Researcher: The target is the DUF2479 domain-containing protein, with the sequence MQAGEWGFANFRKVKGDTDVEKPIINSIYFTKKDEHNPLLTFPVKSGKSVIDIHVQVINFTLGKHVLTVSITDQNGNIKLQPSQQTLDASSLKTVGSYGIVDATLFVVFDSSELNGVSRLKFDISFDDAVEATAYLYISREANND

The starting minibinder is MSPKIMVALSLNDPDYQYRLVKKAVEAAKERLGIESWEVIRRGDEVYLRINGRLYRARAYIAQSGEYIDFMDNAFAAELDGEWVIVDLIPVD

Modelled complex:
Amino acid sequence: MQAGEWGFANFRKVKGDTDVEKPIINSIYFTKKDEHNPLLTFPVKSGKSVIDIHVQVINFTLGKHVLTVSITDQNGNIKLQPSQQTLDASSLKTVGSYGIVDATLFVVFDSSELNGVSRLKFDISFDDAVEATAYLYISREANND
Amino acid sequence: MSPKIMVALSLNDPDYQYRLVKKAVEAAKERLGIESWEVIRRGDEVYLRINGRLYRARAYIAQSGEYIDFMDNAFAAELDGEWVIVDLIPVD
């Protein structure tokens, strides 16, 4: 590879195999139901717990898409097998030709499923084209004696 | 037997929410005894007035109507083989 070819090699990075625009998972964060403050630790009480998972996705085409979530704990135990949620983006807000959305996954756990769980790993995918991972610590309230 | 972990989806887009809430009310109004209703978009939020009372509304797509059990004031409608759950938060 000589100097002249080296100069052409830099221009060859602009190839006929152009990069295809892909969706972007721009953020994942957690809240209690209908709250706005992001959490790093979720307090579990008796009964059922509701976790709101906020997933912001951008740069997607207007049409039908699939948002997939799966959940494992700190020991690798599967808490939720991959669960697909169909997203109809035909009327969503856009920037240019591409959609933007803040999606909420409303997840319900029985508190017994969280026994011995200190941390949940959430794996999110969009159309199997992009994937992202986020973590949420679990805390349990104790009686104040 | 209900699944131990349940997931529902809501898109925080006001045009999407407006249309989905409207479809849900249209599907459920007779069963729920709703005599007057109006879906109102105010900026990025959607409201539903039912029989004179105003609520902030958020709709979810779910596999089961059981999600209503985790909401203080909500109704469900089955649309095209999916459940739409509308969560209602009183304004007044």
């Amino acid at each position: 590879m000589q100097a002249g070819e080296w100069g052409f090699a830099n221009f060859r990075k602009v190839k006929g195999d152009t990069d295809v625009e892909k969706p972007i998972i721009n953020s994942i964060y957690f809240t209690k139901k209908d709250e706005h403050n992001p959490l790093l630790t979720f307090p579990v009480k008796s009964g059922k717990s509701v976790i709101d998972i906020h997933v912001q996705v951008i740069n997607f085409t207007l049409g039908k898409h699939v948002l997939t979530v799966s959940i494992t704990d700190q020991n690798g135990n599967i808490k939720l097998q991959p669960s697909q949620q169909t997203l109809d983006a035909s009327s969503l807000k856009t920037v240019g030709s591409y959609g933007i959305v803040d999606a909420t996954l409303f997840v319900v756990f029985d508190s017994s499923e969280l026994n011995g769980v200190s941390r949940l790993k959430f794996d999110i995918s969009f159309d199997d084209a992009v994937e992202a991972t986020a973590y949420l610590y679990i805390s349990r309230e104790a009686n104040n004696d | 037997m209900s699944p131990k972990i349940m997931v529902a989806l809501s898109l925080n887009d006001p045009d999407y929410q407006y249309r989905l809430v409207k479809k849900a009310v249209e599907a459920a109004k007779e069963r729920l005894g709703i005599e007057s209703w109006e879906v109102i978009r105010r900026g990025d939020e959607v409201y539903l007035r039912i029989n004179g009372r105003l609520y902030r509304a958020r709709a979810y797509i779910a596999q089961s109507g059981e999600y209503i059990d985790f909401m203080d004031n909500a109704f469900a409608a089955e649309l095209d083989g999916e459940w739409v759950i509308v969560d209602l938060i009183p304004v007044d």

Modeller: All structures and binding effects here, however believable, are computed rather than measured.

Researcher: What does Met6Leu/Glu30Asp do to the binder?

Modeller: It is predicted to leave binding about the same, so the starting design remains the template, the design that mutations are made on and compared with. Leu6, in the first strand, keeps the backbone hydrogen bond to the target's Val108 but loses methionine's packing against it. Position 30, in the first helix, has no lasting target contact with either residue.

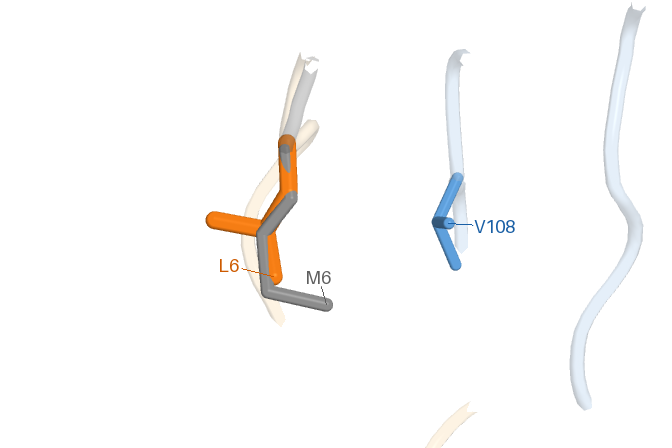
Met6Leu is shown beside the target's Val108, with the old side chain gray, the new one orange and target residues blue. Only one of the repeated predictions is pictured each time, with dashes for its possible hydrogen bonds; a bond that most other predictions lack is treated as absent in the text.

Researcher: And Leu11Phe/Asp13Tyr?

Modeller: That is predicted to diminish binding. Leu11, in the first strand, nestles against the target's Leu87, Leu92, Val101 and Ala103, whereas phenylalanine keeps only Leu87 and Ala103. In the following loop, Tyr13 reaches Val101 but gives up aspartate's hydrogen bond to the target's Lys93 backbone. The rings may be too bulky here.

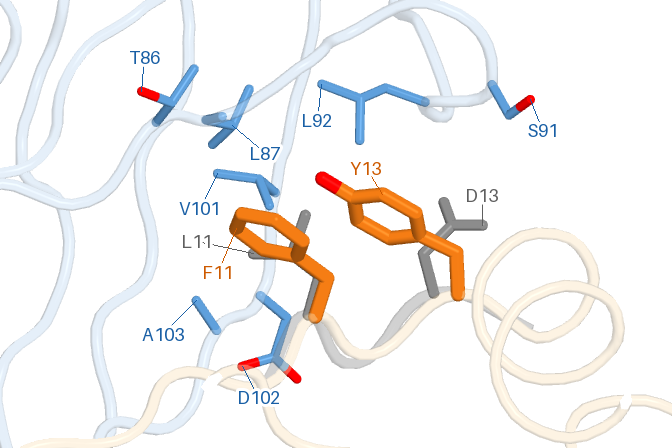
Leu11Phe/Asp13Tyr is shown with target residues including Leu87, Leu92, Val101 and Ala103.

Researcher: How about Asp44Tyr/Phe70Gln?

Modeller: This variant is less likely to bind, by the model. Phe70, in the second helix, lies against the target's Lys48, Phe106 and Val108. Glutamine loses Phe106, suggesting that an aromatic ring suits this greasy patch better than an amide. Loop position 44 only grazes the target's Lys93 either way.

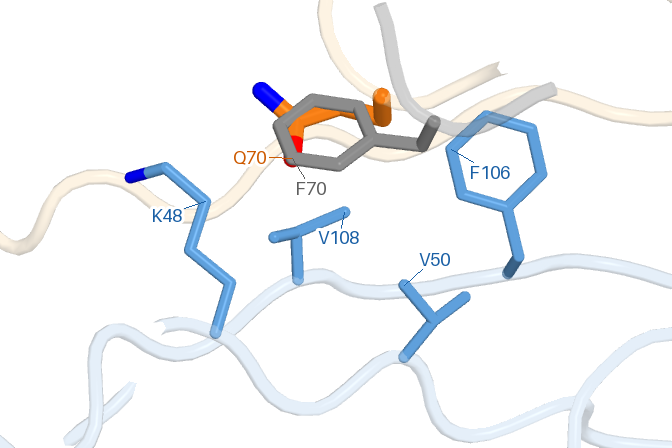
Phe70Gln is shown with the target's Lys48, Val50, Phe106 and Val108.

Researcher: What happens with Val7Tyr/Leu11Asn?

Modeller: The pair is computed to be unfavorable. Val7, in the first strand, fits among the target's Val69, Leu80, Gln85, Leu105 and Val107. Tyrosine picks up Ser83 but leaves Val69, Leu80 and Val107, while polar Asn11 hardly meets the surface leucine covered. Both mutations give up hydrophobic packing, so either could be responsible.

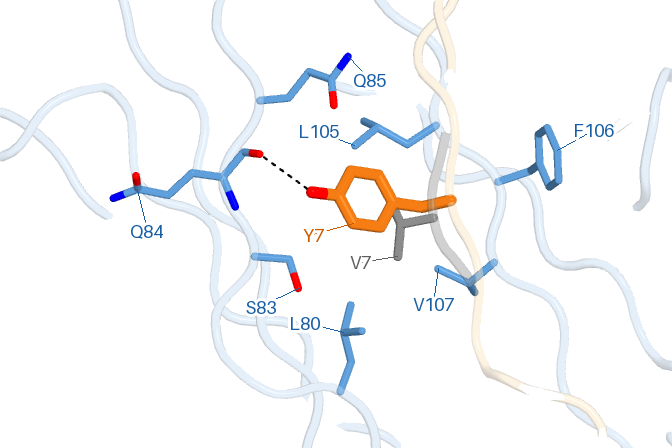
Val7Tyr is shown with target residues including Leu80, Ser83, Gln85, Leu105 and Val107.

Researcher: What about Met6Arg/Ser10Ala?

Modeller: It is predicted to boost binding and becomes the template. Both first-strand positions keep their backbone hydrogen bonds, to the target's Val108 and Thr104 respectively. Arginine lacks methionine's packing on Val108, and the binder's Lys4 loses its salt bridge to the target's Glu113. The contacts don't explain the gain, and neither mutation can be credited alone.

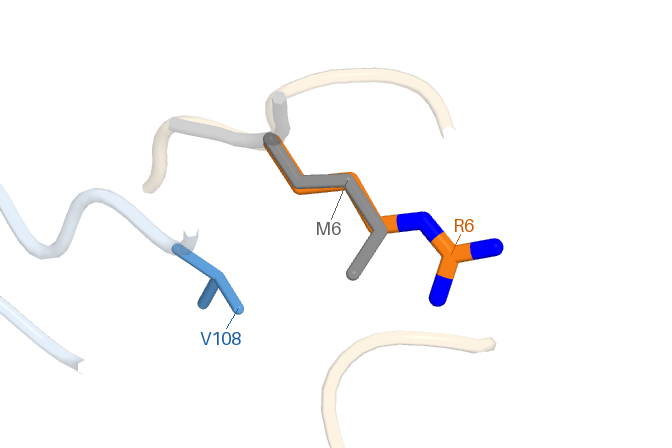
Met6Arg is shown beside the target's Val108.

Researcher: How does Leu9Tyr/Met71Gln fare?

Modeller: Binding is predicted to diminish. In the first strand, Tyr9 keeps leucine's contacts with the target's Gln85 and Leu105, adds Leu87 and hydrogen-bonds to the Thr86 backbone. But the binder's Val7 loses Gln85 and Leu105, and Gln71, in a loop, lacks methionine's contact with the target's Phe106. Those losses may outweigh the additions.

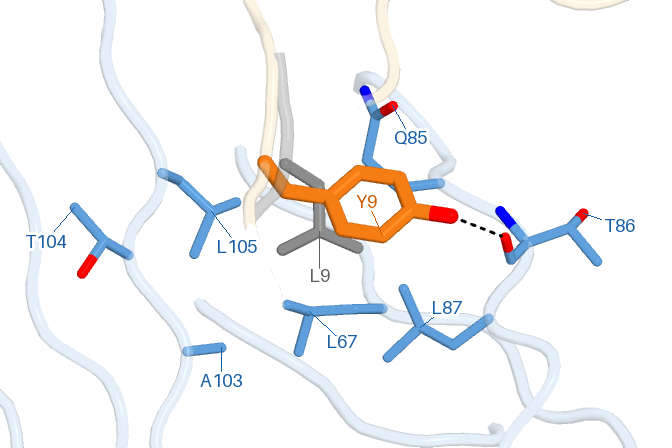
Leu9Tyr is shown with target residues including Gln85, Thr86, Leu87 and Leu105.

Researcher: And Ile5Gln/Leu9Glu?

Modeller: The model makes this variant far less likely to bind. Ile5, in the loop before the first strand, had rested on the target's Lys79, Leu80 and Phe109, and Leu9 on Gln85 and Leu105. No reliable placement emerges, so the new contacts are unknown. Burying an amide and a charge against mostly nonpolar surfaces is probably costly.

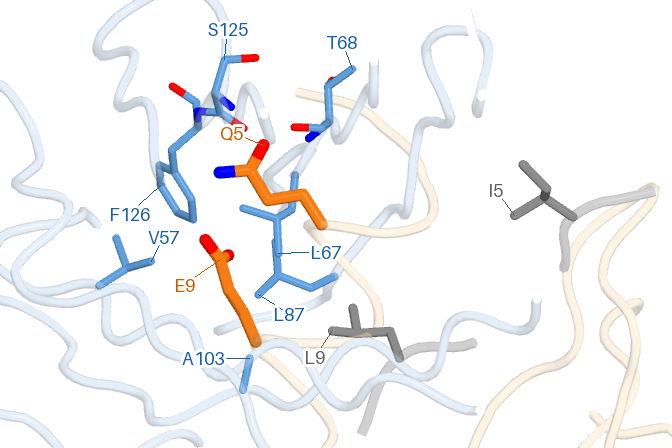
Ile5Gln/Leu9Glu is laid onto the template's pose, with target residues including Val57, Leu67, Leu87 and Phe126.

Researcher: What does Ile5Val/Phe70Tyr do?

Modeller: It is computed to be roughly neutral, and the template stays. The shorter Val5 gives up isoleucine's packing and just brushes the target's Ser83. Tyr70 holds the target's Lys48 and Val108 but not Phe106. Those contacts seem dispensable here, perhaps because the replacements keep a similar chemical character.

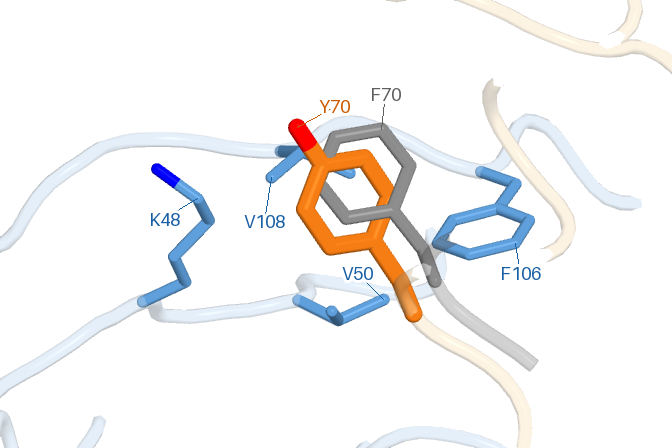
Phe70Tyr is shown with the target's Lys48, Val50, Phe106 and Val108.

Researcher: What about Glu66Asp/Tyr67Phe, in the second helix?

Modeller: This variant is more likely to bind, by the model, and is the new template. Tyr67 had no stable target contact in the previous template, whereas Phe67 settles on the target's Phe106 and Val108. The binder's Arg6 now meets Val108 too, and its Lys4 and Ile5 meet the target's Glu113. Removing the hydroxyl plausibly lets the ring bury itself. Position 66 makes no steady contact before or after, though an indirect contribution is possible.

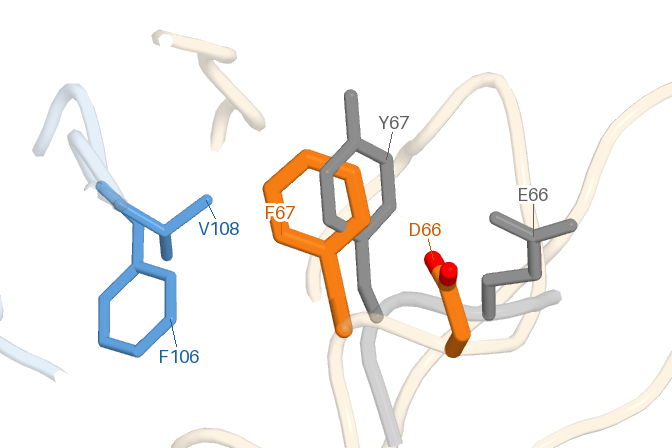
Glu66Asp/Tyr67Phe is shown with the target's Phe106 and Val108.

Researcher: And Arg6Gln/Val7Ala?

Modeller: That is predicted to diminish binding sharply. Gln6 keeps the backbone bond to the target's Val108 without packing on it. Ala7 gains a backbone hydrogen bond to the target's Gln85 but loses Val69, Leu105 and Val107. A methyl group is probably too small to fill valine's place.

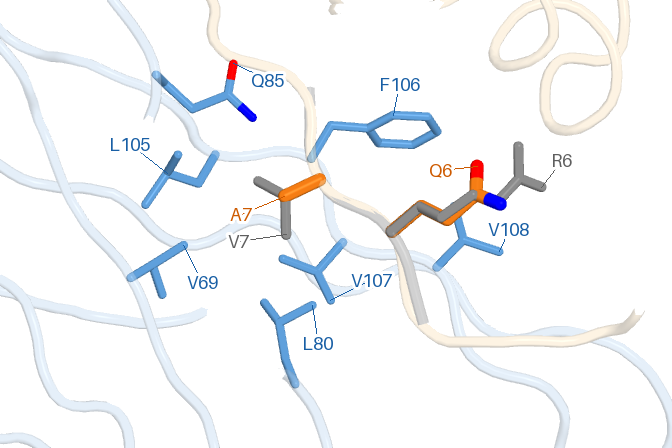
Arg6Gln/Val7Ala is shown with target residues including Val69, Gln85, Leu105, Val107 and Val108.

Researcher: How about Arg6Leu/Phe67Asn?

Modeller: It is computed to be strongly unfavorable. Leu6 loses both the backbone bond and the packing with the target's Val108. Asn67 scarcely reaches the target's Phe106, which the binder's Phe70 also releases. Leucine was tolerated at position 6 earlier, in place of methionine, so suspicion leans toward the missing ring, though losing arginine may matter too.

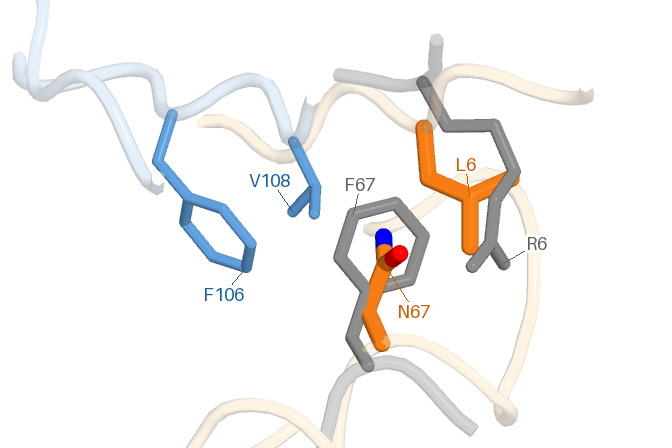
Arg6Leu/Phe67Asn is shown with the target's Phe106 and Val108.

Researcher: What happens with Arg6Glu/Ala10Ser?

Modeller: By the model, binding becomes much less likely. The backbone bonds to the target's Val108 and Thr104 survive, but neither Glu6 nor the binder's Phe67 packs on Val108. Repulsion from the target's Glu113 is conceivable. Serine also returns at position 10, so the charge reversal isn't isolated.

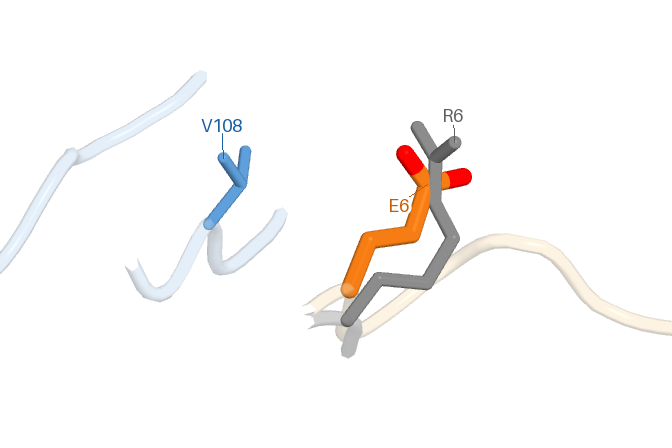
Arg6Glu is shown beside the target's Val108.

Researcher: And Ala8Trp/Asp87Lys?

Modeller: A large drop in binding is predicted. Trp8, in the first strand, keeps the backbone bond to the target's Phe106 and adds packing on it. In the sixth strand, Lys87 trades aspartate's salt bridge with the target's Lys33 for one with Asp34. These look reasonable, but the binder's Ile5, Arg6 and Asp44 all lose contacts, so tryptophan's bulk may disturb the wider fit.

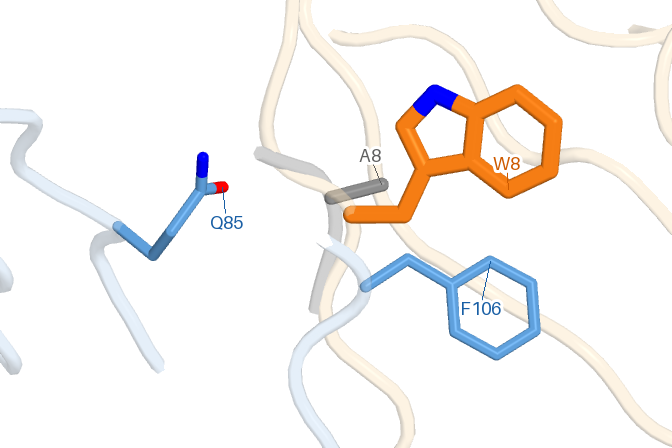
Ala8Trp is shown with the target's Gln85 and Phe106.

Researcher: What does Arg6Met/Asn12Arg do?

Modeller: This pair is computed to be highly unfavorable. Met6 makes the same contacts with the target's Val108 as arginine. Asn12, just past the first strand, hydrogen-bonds through its side chain to the target's Thr104 and the Asp102 backbone, and Arg12 loses those bonds. The short amide seems well matched here, although restoring methionine may also cost something.

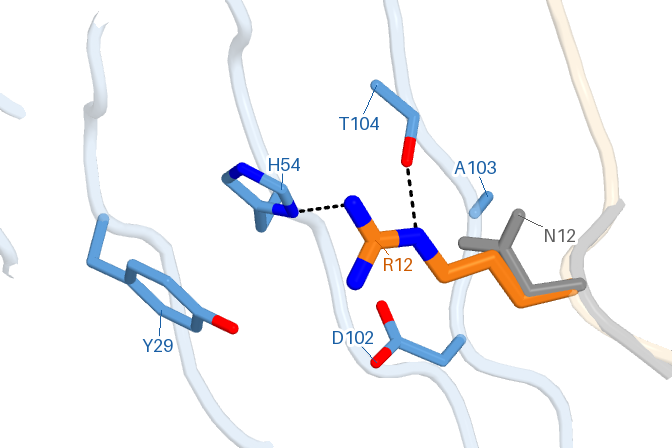
Asn12Arg is shown with target residues including Asp102, Ala103 and Thr104.

Researcher: How does Val7Asp/Leu11Phe fare?

Modeller: It is far less likely to bind, by the model, with no trustworthy bound arrangement. In the template, Val7 contacts the target's Val69, Leu105 and Val107, and Leu11 its Leu87, Leu92 and Val101. An earlier variant with Phe11 still docked, which suggests that a charge at the hydrophobic site of position 7 is the bigger problem.

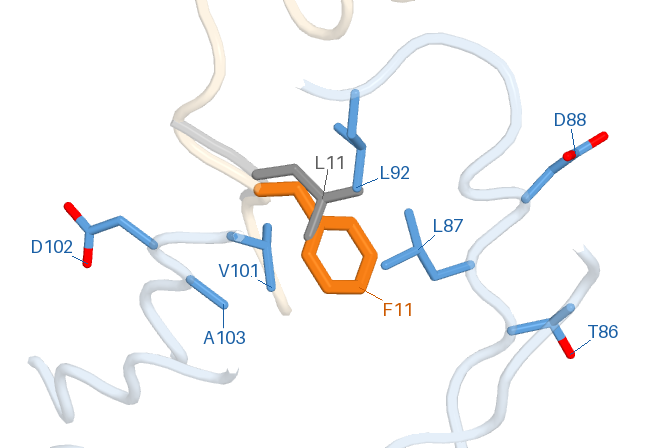
Leu11Phe is shown with target residues including Leu87, Leu92, Val101 and Ala103.

Researcher: What about Asp44Gln/Phe70Gly?

Modeller: These mutations are predicted to diminish binding. Asp44 forms a salt bridge with the target's Lys93 in this template, which neutral glutamine cannot. Glycine removes the ring that covered the target's Lys48, Val50, Phe106 and Val108, and may loosen the helix. A new salt bridge from the binder's Asp69 to Lys48 apparently doesn't compensate.

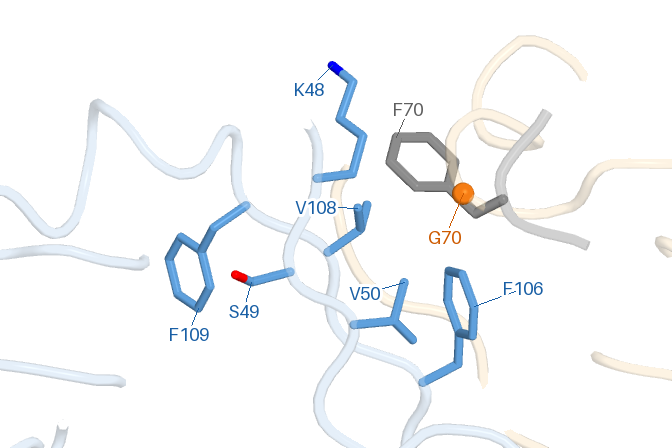
Phe70Gly is shown with target residues including Lys48, Val50, Phe106 and Val108.

Researcher: And Lys4Ile/Arg19His?

Modeller: The result is computed to be unfavorable. Lys4, in the opening loop, lies against the target's Glu113, which isoleucine only skims. Arg19, in the first helix, hydrogen-bonds to the target's Ser91, while histidine holds no contact. Both sites may need the reach of a long, basic side chain.

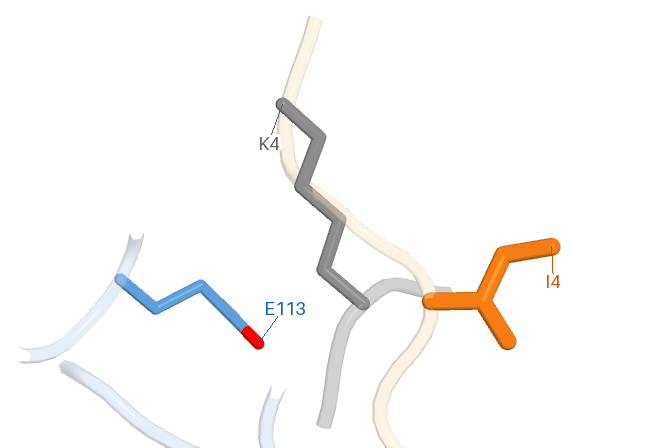
Lys4Ile is shown beside the target's Glu113.

Researcher: How about Asn12Phe/Met71Arg?

Modeller: Binding is predicted to diminish greatly. Phe12 keeps the backbone pairing with the target's Asp102 and rests on Thr104, but cannot make asparagine's side-chain hydrogen bonds. Arg71 loses methionine's packing on the target's Lys33 and Phe106, and would bring like charge near that lysine. Either could account for the drop, which comes despite a new salt bridge from the binder's Arg6 to the target's Glu113.

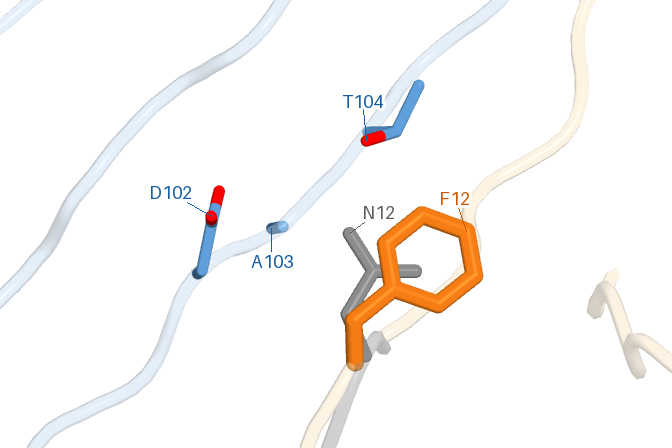
Asn12Phe is shown with the target's Asp102, Ala103 and Thr104.

Researcher: What happens with Asp13Ser/Phe67Tyr?

Modeller: The model rates this variant much less likely to bind. Ser13 loses aspartate's packing on the target's Leu92 and its hydrogen bond to the Lys93 backbone, and the binder's Arg19 lets go of the target's Ser91. Tyr67 keeps the target's Phe106 but not Val108. That fits a preference for phenylalanine, though the two effects can't be separated.

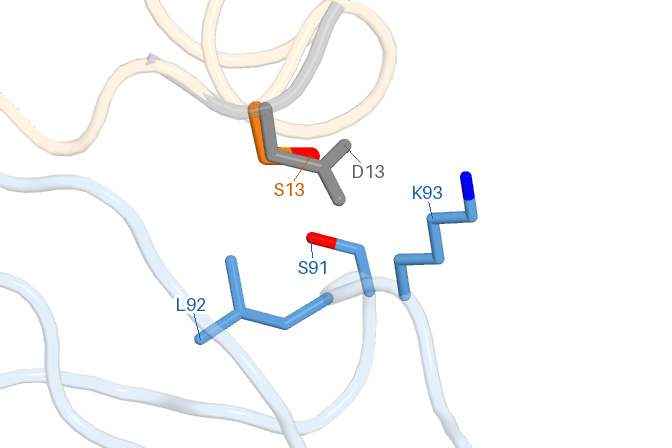
Asp13Ser is shown with the target's Ser91, Leu92 and Lys93.

Researcher: Which design comes out best overall?

Modeller: The template carrying Met6Arg/Ser10Ala/Glu66Asp/Tyr67Phe. It is predicted to bind far better than the starting design, with a confidently modelled interface. Its sequence is MSPKIRVALALNDPDYQYRLVKKAVEAAKERLGIESWEVIRRGDEVYLRINGRLYRARAYIAQSGDFIDFMDNAFAAELDGEWVIVDLIPVD

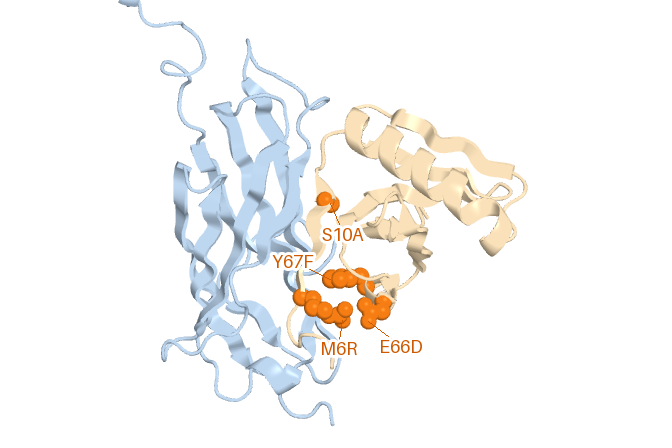
The whole final complex is shown with the target pale blue, the binder pale orange and the side chains that differ from the start as orange spheres.

Researcher: So what does this target want from a binder?

Modeller: The predictions favor a binder strand that pairs with the target's Asp102 to Val108 stretch, through backbone hydrogen bonds from positions 6, 8, 10 and 12. Between these, they favor aliphatic side chains: Val7 against the target's Val69, Leu105 and Val107, Leu9 against Gln85 and Leu105, and Leu11 against Leu87, Leu92 and Val101. The best design has small alanines at 8 and 10, arginine at 6 and isoleucine at 5, where valine also seems tolerated.

The target's Phe106 and Val108 appear to want hydrophobic cover, supplied by the binder's Phe67 and Phe70, with Tyr60 and Met71 also on Phe106. Tyrosine seems acceptable at 70 but less suitable at 67.

Around that core, the predictions favor keeping the binder's polar partners: Asn12 for the target's Asp102 and Thr104, Asp13 and Asp44 for Lys93, Arg19 for Ser91, and Lys4 beside Glu113.

They disfavor charged or polar residues at 7, 9 and 11, large rings along the first strand, replacing Asn12, and removing the rings at 67 and 70. Because mutations came in pairs, each single preference is an inference, and a new contact often fails to improve predicted binding when others are lost.